# Antibody Fv designs against an Agromyces ABM domain-containing protein

A tyrosine, set among acidic and hydrophobic side chains, marked the helical site on this ABM domain-containing protein from Agromyces. The structures and the direction of every binding change were predicted by computation, and none was confirmed by measurement.

Target sequence: MSEPFIFIGTHRAREGKLEEFQEYFIDFCKTVVEPNEPRLLSFHGYADAPANEVTVVQIHPDAESMAHHMSVITEHVTVAYRDLLEPKSRFQVYGVARGPVLDMVREMGRTDGDALTVRQAFTGFERLPRV

Starting Fv: VH: EVQLQESGPSLVKPSQTLSLTCSVTGDSKSYYKVSWIRKFPGNKLEYMGYIFVKDQTKYHPSLKSRISITRDTSKNQYYLQLNSVTTEDTATYYCARSRLRYWGQGTSVTVSS VL: DIVLTQSPATLSVTPGDSVSLSCRASQSVGTDLHWYQQKSHESPRLLIKYASTLMSGIPSRFSGSGSGTDFTLSINSVETEDFGMYFCQQSEQVIFTFGGGTKLEIK

Modelled complex:
């Protein structure tokens, strides 16, 4: 396995919407992401209730898996930002962006550079958990 | 406050199609997953399936050939169709949302000649 | 399909008694297990989500515990309004399943 592609988004819920976003995200995770993205290695949401925030951590085997993710989630992202999330989010990217993912990262850097971190690995390894 | 209300016929003949409507009031949000559940005589509950964003559906395997869940977001209504019913489909039918936190009052359907 | 087995099928108690209701899953559901109350002629009411989280508006005499395959709903000092059916439900899979229920009735 080559270097993974890690995408981390931190989102602030709209006032009073954290629980609703968590419920939506649970359904999104289990009914949309998990069944339609068999290559995705890890996908978790983490809530910080005092901060009214959710962080989503995604670990992909490569940028191609991330590009597929982008195609799967488009309408869901639109719904989330329309009703549940404040418009600005913070993102962290670890790995090598390619193709449509590279285009996305470049556009984020031009428009929201202060809210974007991009880094590549200089070392590491992967170990699959025992089933 | 959000409310769900089921409506439709209380009596359906075997081999016909059961059609039910779930009307949602109190908000019109399209991001919720709406589910249909039925309770048989004898208090057994069965999750029938759901409809979600982008009209994504998933159905209980035992019903997959006979069931259809659809919606009209402009009316905030959700529809259940169950084809080729038998007396085994006699049950109280519920719609629910928000991961089964909100339930309708239920509608009793008898399948009989 | 994940089968949820509830026991006992019926519990006959006097108001003031404390009781425990069991739900056992045929495979691990983690903490994706929820409890409902259904009284006669009413819809199910969510009492506890994710094994142990009490829903707003539910009396504190209700509590839940467990993870994996074995779960318990406890009612400390049963009140007359608590009689009815209790169901567990798993959400580990996208197609949910329910237990067969426990009927809590007055002795």
């Amino acid at each position: 396995m080559s270097e993974p592609f890690i995408f981390i988004g931190t989102h602030r819920a709209r006032e009073g919407k954290l629980e609703e976003f968590q419920e939506y995200f649970i359904d999104f995770c289990k009914t949309v992401v998990e069944p339609n993205e068999p290559r995705l290695l890890s996908f978790h949401g983490y809530a910080d209730a005092p901060a009214n925030e959710v962080t989503v951590v995604q670990i992909h085997p490569d940028a191609e898996s991330m590009a597929h993710h982008m195609s799967v989630i488009t309408e869901h992202v639109t719904v989330a930002y329309r009703d549940l999330l404040e418009p600005k989010s913070r993102f962290q990217v670890y790995g090598v962006a390619r193709g449509p993912v590279l285009d996305m990262v470049r556009e984020m850097g031009r428009t929201d550079g202060d809210a974007l971190t991009v880094r590549q690995a200089f070392t590491g390894f992967e170990r699959l958990p025992r089933v | 406050e959000v409310q769900l209300q089921e409506s439709g016929p209380s009596l359906v003949k075997p081999s016909q199609t059961l059609s039910l409507t779930c009307s949602v009031t109190g908000d019109s949000k399209s991001y919720y997953k709406v589910s249909w559940i039925r309770k048989f005589p004898g208090n057994k509950l069965e999750y029938m399936g759901y409809i979600f964003v982008k009209d994504q559906t998933k159905y209980h395997p035992s019903l997959k050939s006979r069931i259809s869940i659809t919606r009209d977001t402009s009316k905030n209504q959700y529809y259940l169709q169950l084809n080729s019913v038998t007396t085994e489909d006699t049950a109280t039918y519920y719609c629910a949302r928000s991961r089964l936190r909100y339930w309708g009052q239920g509608t009793s359907v008898t399948v009989s000649s | 399909d994940i089968v949820l087995t509830q026991s006992p099928a019926t519990l006959s108690v006097t108001p003031g008694d404390s009781v425990s209701l069991s739900c056992r899953a045929s495979q691990s559901v983690g903490t994706d297990l929820h409890w409902y109350q259904q009284k006669s002629h009413e819809s199910p009411r969510l009492l506890i989500k994710y094994a142990s989280t009490l829903m707003s508006g539910i009396p504190s005499r209700f509590s839940g515990s467990g993870s994996g395959t074995d779960f318990t709903l406890s009612i400390n000092s049963v009140e007359t309004e608590d009689f009815g059916m209790y169901f567990c439900q798993q959400s580990e899979q996208v197609i949910f399943t329910f237990g067969g229920g426990t009927k809590l009735e007055i002795k």

Numbering is sequential along each chain. Binder residues carry VH or VL, and all others belong to the target. Each design was compared with the parent sequence, the best one up to that point.

## VH p.Tyr32Glu + VH p.Arg101Lys + VL p.Lys49His + VL p.Val94Glu

With these substitutions, predicted affinity fell steeply, and no reliable pose emerged. In the parent sequence, VH Tyr32 hydrogen-bonded to Glu20, VH Arg101 and VL Lys49 formed salt bridges with Glu23 and Glu19, and VL Val94 lay against Lys30 and Thr31. Adding negative charge near an acidic surface may have caused repulsion.

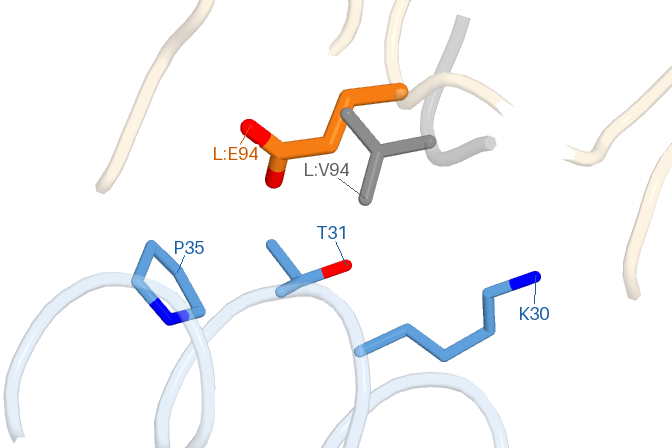
VL p.Val94Glu beside target Lys30, Thr31 and Pro35, with the old side chain gray, the new one orange and target residues blue. In every panel, a dashed line is a polar contact in that particular model; the text follows the consensus of the predictions, so the two can differ.

## VH p.Lys29Phe + VH p.Gln56Tyr + VL p.Tyr50Ile

Per the model, this combination probably lowered affinity greatly, leaving the binder's placement uncertain. VH Gln56 had hydrogen-bonded to the Thr31 backbone, which a bulkier tyrosine might not manage. VH Lys29 had sat near the like-charged Lys17, and VL Tyr50 had only grazed Ile26.

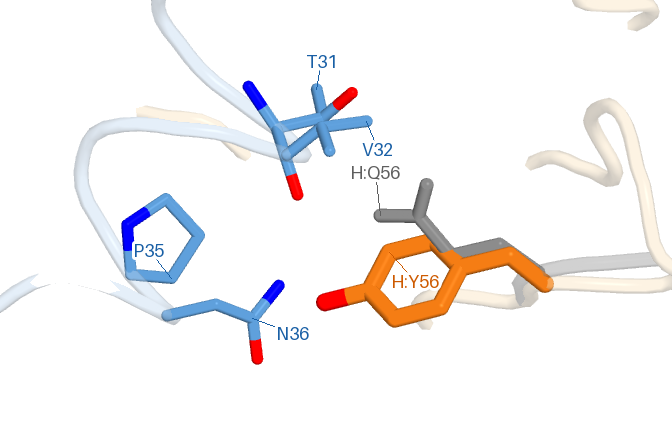
VH p.Gln56Tyr, overlaid on the parent pose, near target Thr31, Val32, Pro35 and Asn36.

## VH p.Ser30Thr + VH p.Tyr50Thr + VL p.Tyr50Asp + VL p.Val94Asn

Predicted engagement of the target waned sharply, with no dependable pose. VH Ser30 had hydrogen-bonded to Arg82, while VH Tyr50 and VL Val94 had both covered Thr31. Smaller or more polar replacements may have loosened that packing.

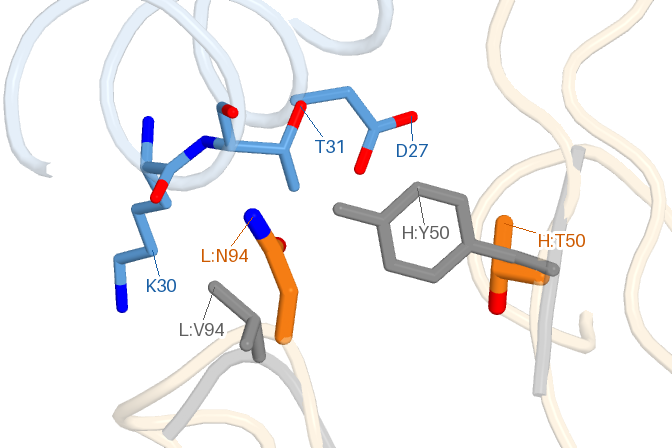
VL p.Val94Asn + VH p.Tyr50Thr, overlaid on the parent pose, near target Asp27, Lys30 and Thr31.

## VH p.Tyr31Ala + VH p.Lys33Leu + VL p.Lys49Asn

Modelled binding improved, and this design became the parent sequence. VH Ala31 gave up the tyrosine's Glu20 hydrogen bond and Leu84 contact but still touched Tyr24, Val79 and Asp83. Its backbone and that of VH Ser30 now hydrogen-bonded to Asp83, suggesting that a smaller residue let CDR-H1 settle closer. VH Leu33 kept the packing against Asp27 without the salt bridge, and VL Asn49 lost hold of Glu19.

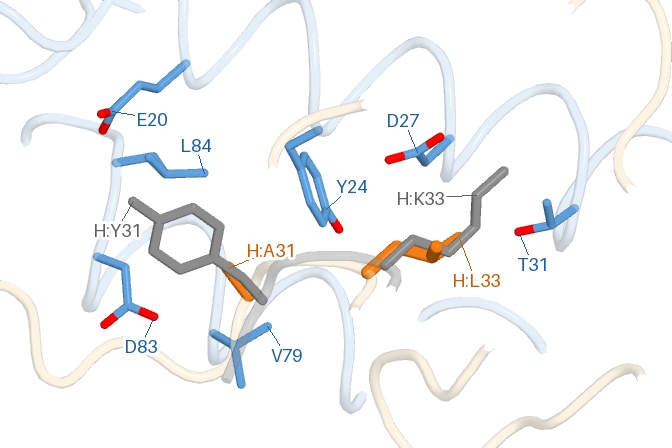
VH p.Tyr31Ala + VH p.Lys33Leu among target Glu20, Tyr24, Asp27, Val79, Asp83 and Leu84.

## VH p.Tyr50Asn

Under this substitution, predicted affinity held roughly steady, and the parent sequence was retained. VH Asn50 lost the ring's contact with Thr31, while a salt bridge appeared between VH Arg97 and Glu20. The ring's contribution was apparently modest or replaceable.

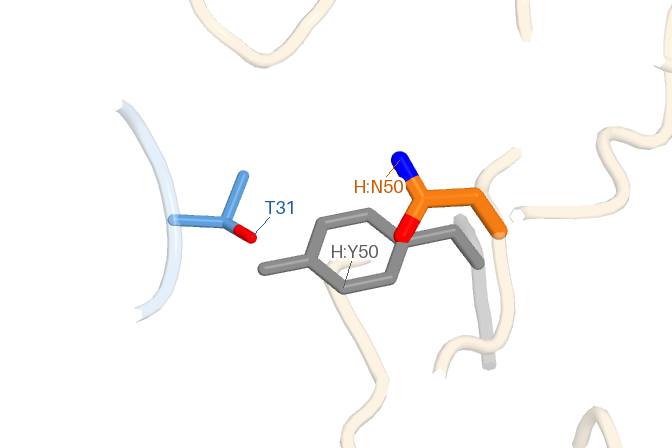
VH p.Tyr50Asn beside target Thr31.

## VH p.Arg97Val

In the model, this substitution probably cost much of the affinity, and no pose could be trusted. VH Arg97 had only brushed Glu20, so direct contacts did not explain the loss. The arginine may have supported the shape of CDR-H3 or supplied useful positive charge.

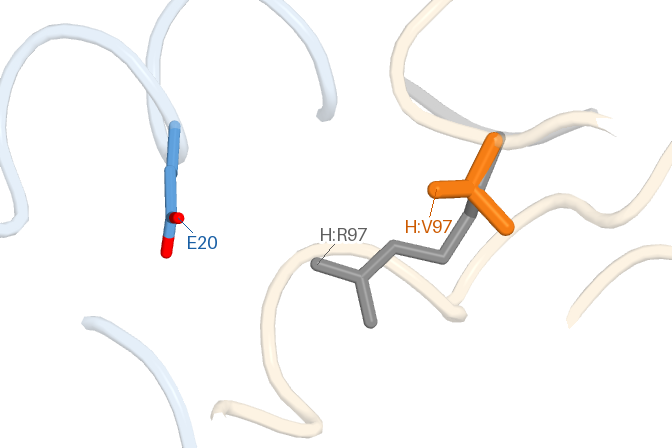
VH p.Arg97Val, overlaid on the parent pose, near target Glu20.

## VH p.Arg99Phe

Computed engagement weakened drastically, and the complex could not be placed reliably. VH Arg99 had lain along Glu23, Ile26 and Asp27, forming a salt bridge with Asp27. Phenylalanine offered packing surface but no charge, a likely mismatch between two carboxylates.

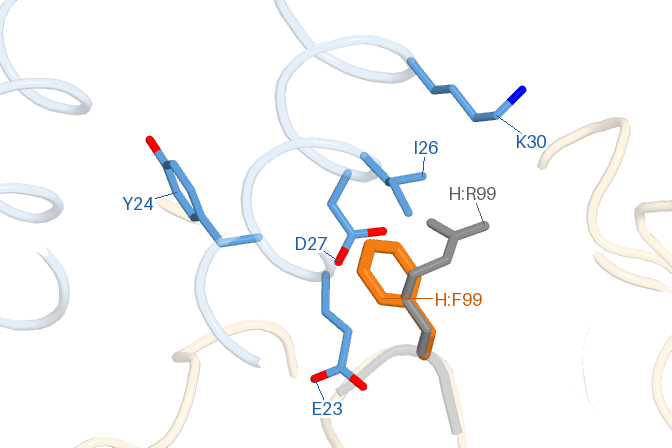
VH p.Arg99Phe, overlaid on the parent pose, near target Glu23, Ile26 and Asp27.

## VH p.Ser30Gln + VH p.Ala31Lys + VH p.Tyr50Gln + VL p.Tyr50Phe

Predicted binding deteriorated markedly, without a credible pose. VH Ser30 and VH Ala31 had held their backbones against Asp83, and longer side chains may have crowded that approach. The simultaneous changes near Thr31 and Ile26 left the cause uncertain.

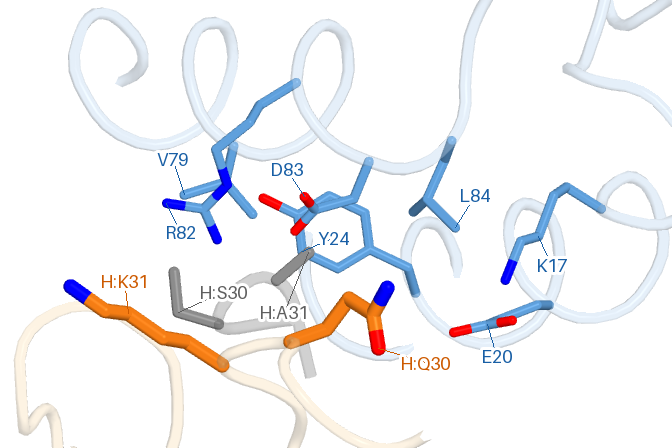
VH p.Ala31Lys + VH p.Ser30Gln, overlaid on the parent pose, near target Tyr24, Val79, Arg82 and Asp83.

## VL p.Asn49Lys

Through this reversion, predicted affinity rose, and the lysine was carried forward. Where asparagine had made no lasting contact, this framework residue restored the Glu19 salt bridge, and VH Arg101 also came to rest against Glu19. The earlier three-substitution gain therefore probably came from the VH pair.

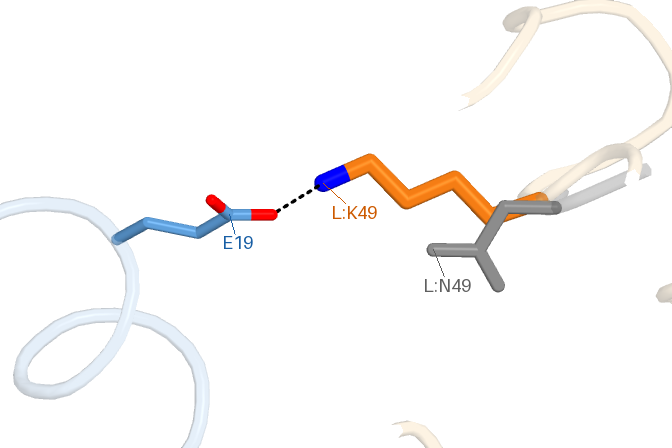
VL p.Asn49Lys beside target Glu19.

## VH p.Tyr32His

According to the model, histidine probably boosted affinity, and it entered the parent sequence. Both rings touched Glu20 and Leu84, so their own contacts did not explain the gain. The smaller ring may have let the loop adjust: VH Lys29 gained a Glu20 salt bridge, although it neared Lys17 and VH Asp27 lost its bridge to that lysine.

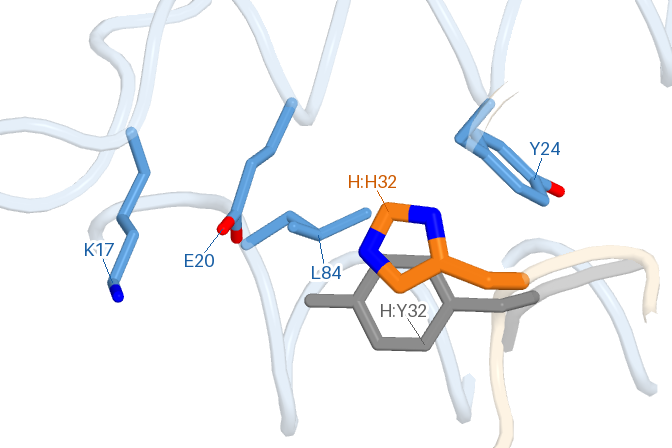
VH p.Tyr32His among target Lys17, Glu20, Tyr24 and Leu84.

## VH p.Lys29Leu + VH p.Ala31Ile + VH p.Phe52Leu + VH p.Val53Leu

Expected engagement waned severely. VH Phe52 had spanned Tyr24, Asp27, Phe28, Val32 and His76, whereas leucine reached only His76. VH Leu29 forfeited the Glu20 salt bridge, VH Leu53 lost Glu75, and VH Ile31 reached Ala80 and Leu84 while the loop's backbone bonds to Asp83 disappeared. Hydrophobicity apparently could not replace shape and fit.

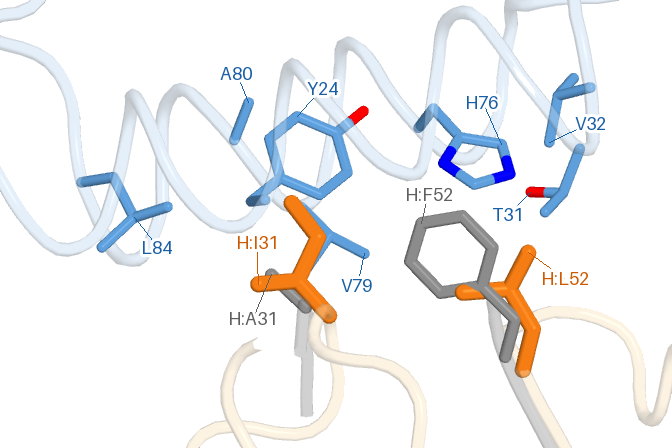
VH p.Ala31Ile + VH p.Phe52Leu among target Tyr24, Val32, His76, Val79, Ala80 and Leu84.

## VH p.Lys29Arg + VH p.Ser30Glu + VH p.Ser98Tyr + VH p.Arg101Tyr

Modelled binding worsened greatly, despite a new salt bridge from VH Glu30 to Arg82 and new packing of VH Tyr98 against Glu20 and Glu23. VH Arg29 kept the Glu20 bridge, but VH Tyr101 traded salt bridges with Glu19 and Glu23 for a hydrogen bond and packing at Glu23. Lost charge pairing was a plausible, unisolated cause.

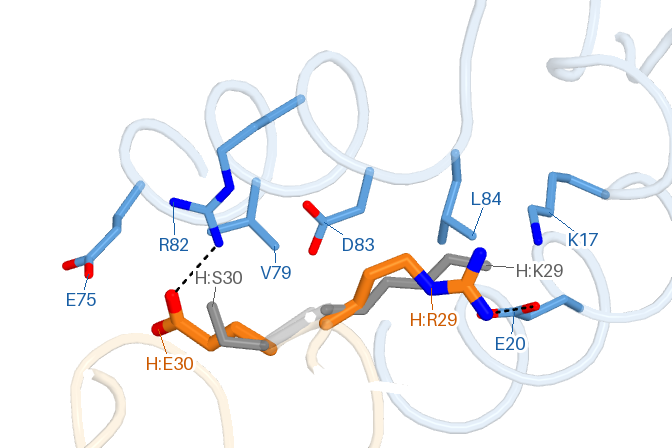
VH p.Lys29Arg + VH p.Ser30Glu near target Lys17, Glu20, Val79, Arg82 and Asp83.

## VH p.Ala31Tyr + VH p.Lys54Leu + VH p.Gln56Val + VH p.Ser98Gly

With this set, predicted affinity dropped a long way. VH Tyr31 regained its Glu20 hydrogen bond but lost the backbone bond to Asp83, and VH Lys29 lost its salt bridge, again suggesting crowding. VH Val56 could not hydrogen-bond to Thr31. VH Leu54 added a His76 contact and the VH Gly98 backbone bonded to Glu23, evidently without compensating.

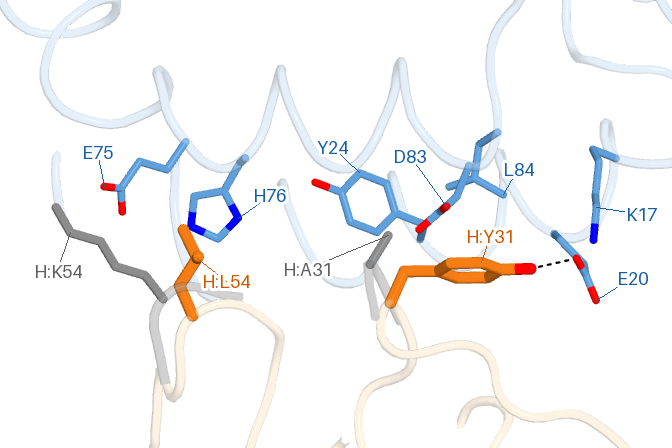
VH p.Ala31Tyr + VH p.Lys54Leu among target Glu20, Tyr24, Glu75, His76, Asp83 and Leu84.

## VH p.Phe52Met + VH p.Val53Asn + VH p.Arg101Asn

Per the model, affinity probably fell heavily, and the pose became indeterminate. The design removed the VH Phe52 ring, made VH Val53 polar where it had met Glu75, His76 and Val79, and took away the charge of VH Arg101 beside Glu19 and Glu23. Any of these could have been responsible.

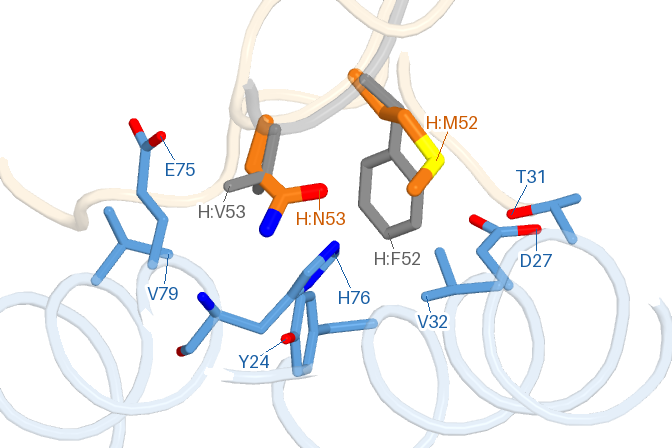
VH p.Phe52Met + VH p.Val53Asn, overlaid on the parent pose, near target Tyr24, Val32, His76 and Val79.

## VH p.Lys29His + VH p.Phe52His + VL p.Glu92Asp

Predicted engagement declined sharply. VH His52 kept Asp27 and His76 and hydrogen-bonded to Thr31, but lost Tyr24, Phe28 and Val32, suggesting that a small polar ring suited this hydrophobic patch poorly. VH His29 lost the Glu20 salt bridge, and VL position 92 remained marginal to Lys30.

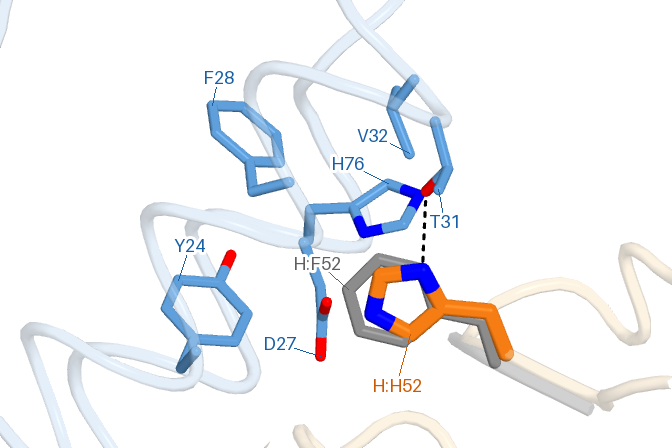
VH p.Phe52His among target Tyr24, Asp27, Phe28, Thr31, Val32 and His76.

## VH p.Ala31Pro + VH p.Lys54Ser + VH p.Ser98Asn + VL p.Lys49Arg

Computed binding improved, and all these substitutions were kept. VH Pro31 lost the Asp83 backbone bond but added Leu84 to its contacts with Tyr24, Val79 and Asp83. VH Ser54 replaced packing against Glu75 with a hydrogen bond, VH Asn98 hydrogen-bonded to the previously grazed Glu23, and VL Arg49 bridged both Glu19 and Glu23. Nearby, VH His32 gained a Glu20 hydrogen bond while VH Lys29 lost its salt bridge. No single substitution could be credited.

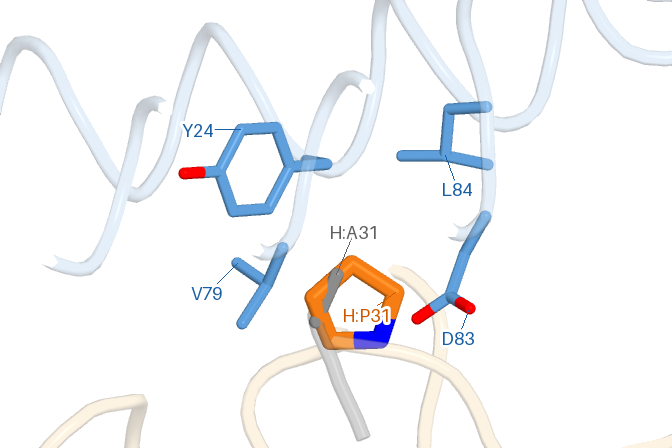
VH p.Ala31Pro among target Tyr24, Val79, Asp83 and Leu84.

## The resulting Fv

That design was the best overall, with a confidently modelled interface and far stronger predicted binding than the start. It carried VH p.Tyr31Pro + VH p.Tyr32His + VH p.Lys33Leu + VH p.Lys54Ser + VH p.Ser98Asn + VL p.Lys49Arg.

Final Fv: VH: EVQLQESGPSLVKPSQTLSLTCSVTGDSKSPHLVSWIRKFPGNKLEYMGYIFVSDQTKYHPSLKSRISITRDTSKNQYYLQLNSVTTEDTATYYCARNRLRYWGQGTSVTVSS VL: DIVLTQSPATLSVTPGDSVSLSCRASQSVGTDLHWYQQKSHESPRLLIRYASTLMSGIPSRFSGSGSGTDFTLSINSVETEDFGMYFCQQSEQVIFTFGGGTKLEIK

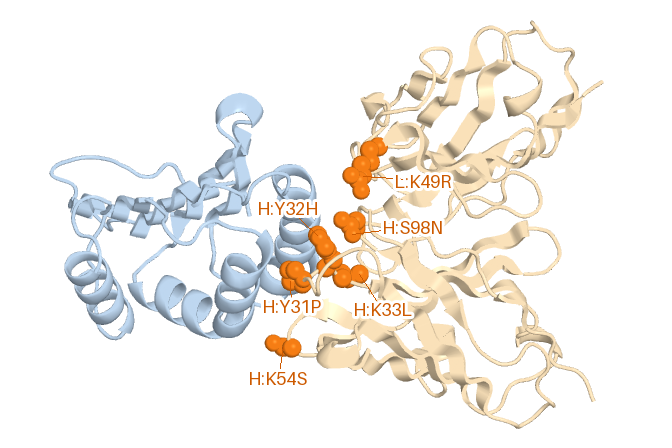
The final complex, with the target pale blue, the binder pale orange and side chains differing from the start as orange spheres.

## What the target wanted from a binder

The predictions favored positive charge along Glu19, Glu23 and Asp27, supplied by lysine or arginine at VL 49 and arginines at VH 99 and 101. They also favored keeping VH Arg97, despite its slight contact. Single substitutions supported these preferences, except at VH 101.

Around Tyr24, they favored compact alanine or proline at VH 31, histidine at VH 32, and phenylalanine at VH 52 reaching Phe28, Val32 and His76, with VH Val53 alongside. Every replacement of VH Phe52 fared badly, though always in combination. Neutral hydrogen-bonding side chains at VH 54, 56 and 98 suited Glu75, Thr31 and Glu23 in the best design, while VH 50 tolerated asparagine.

The predictions argued against bulky residues at VH 31, losing the VH 52 phenyl ring, and trading the CDR-H3 arginines for uncharged side chains.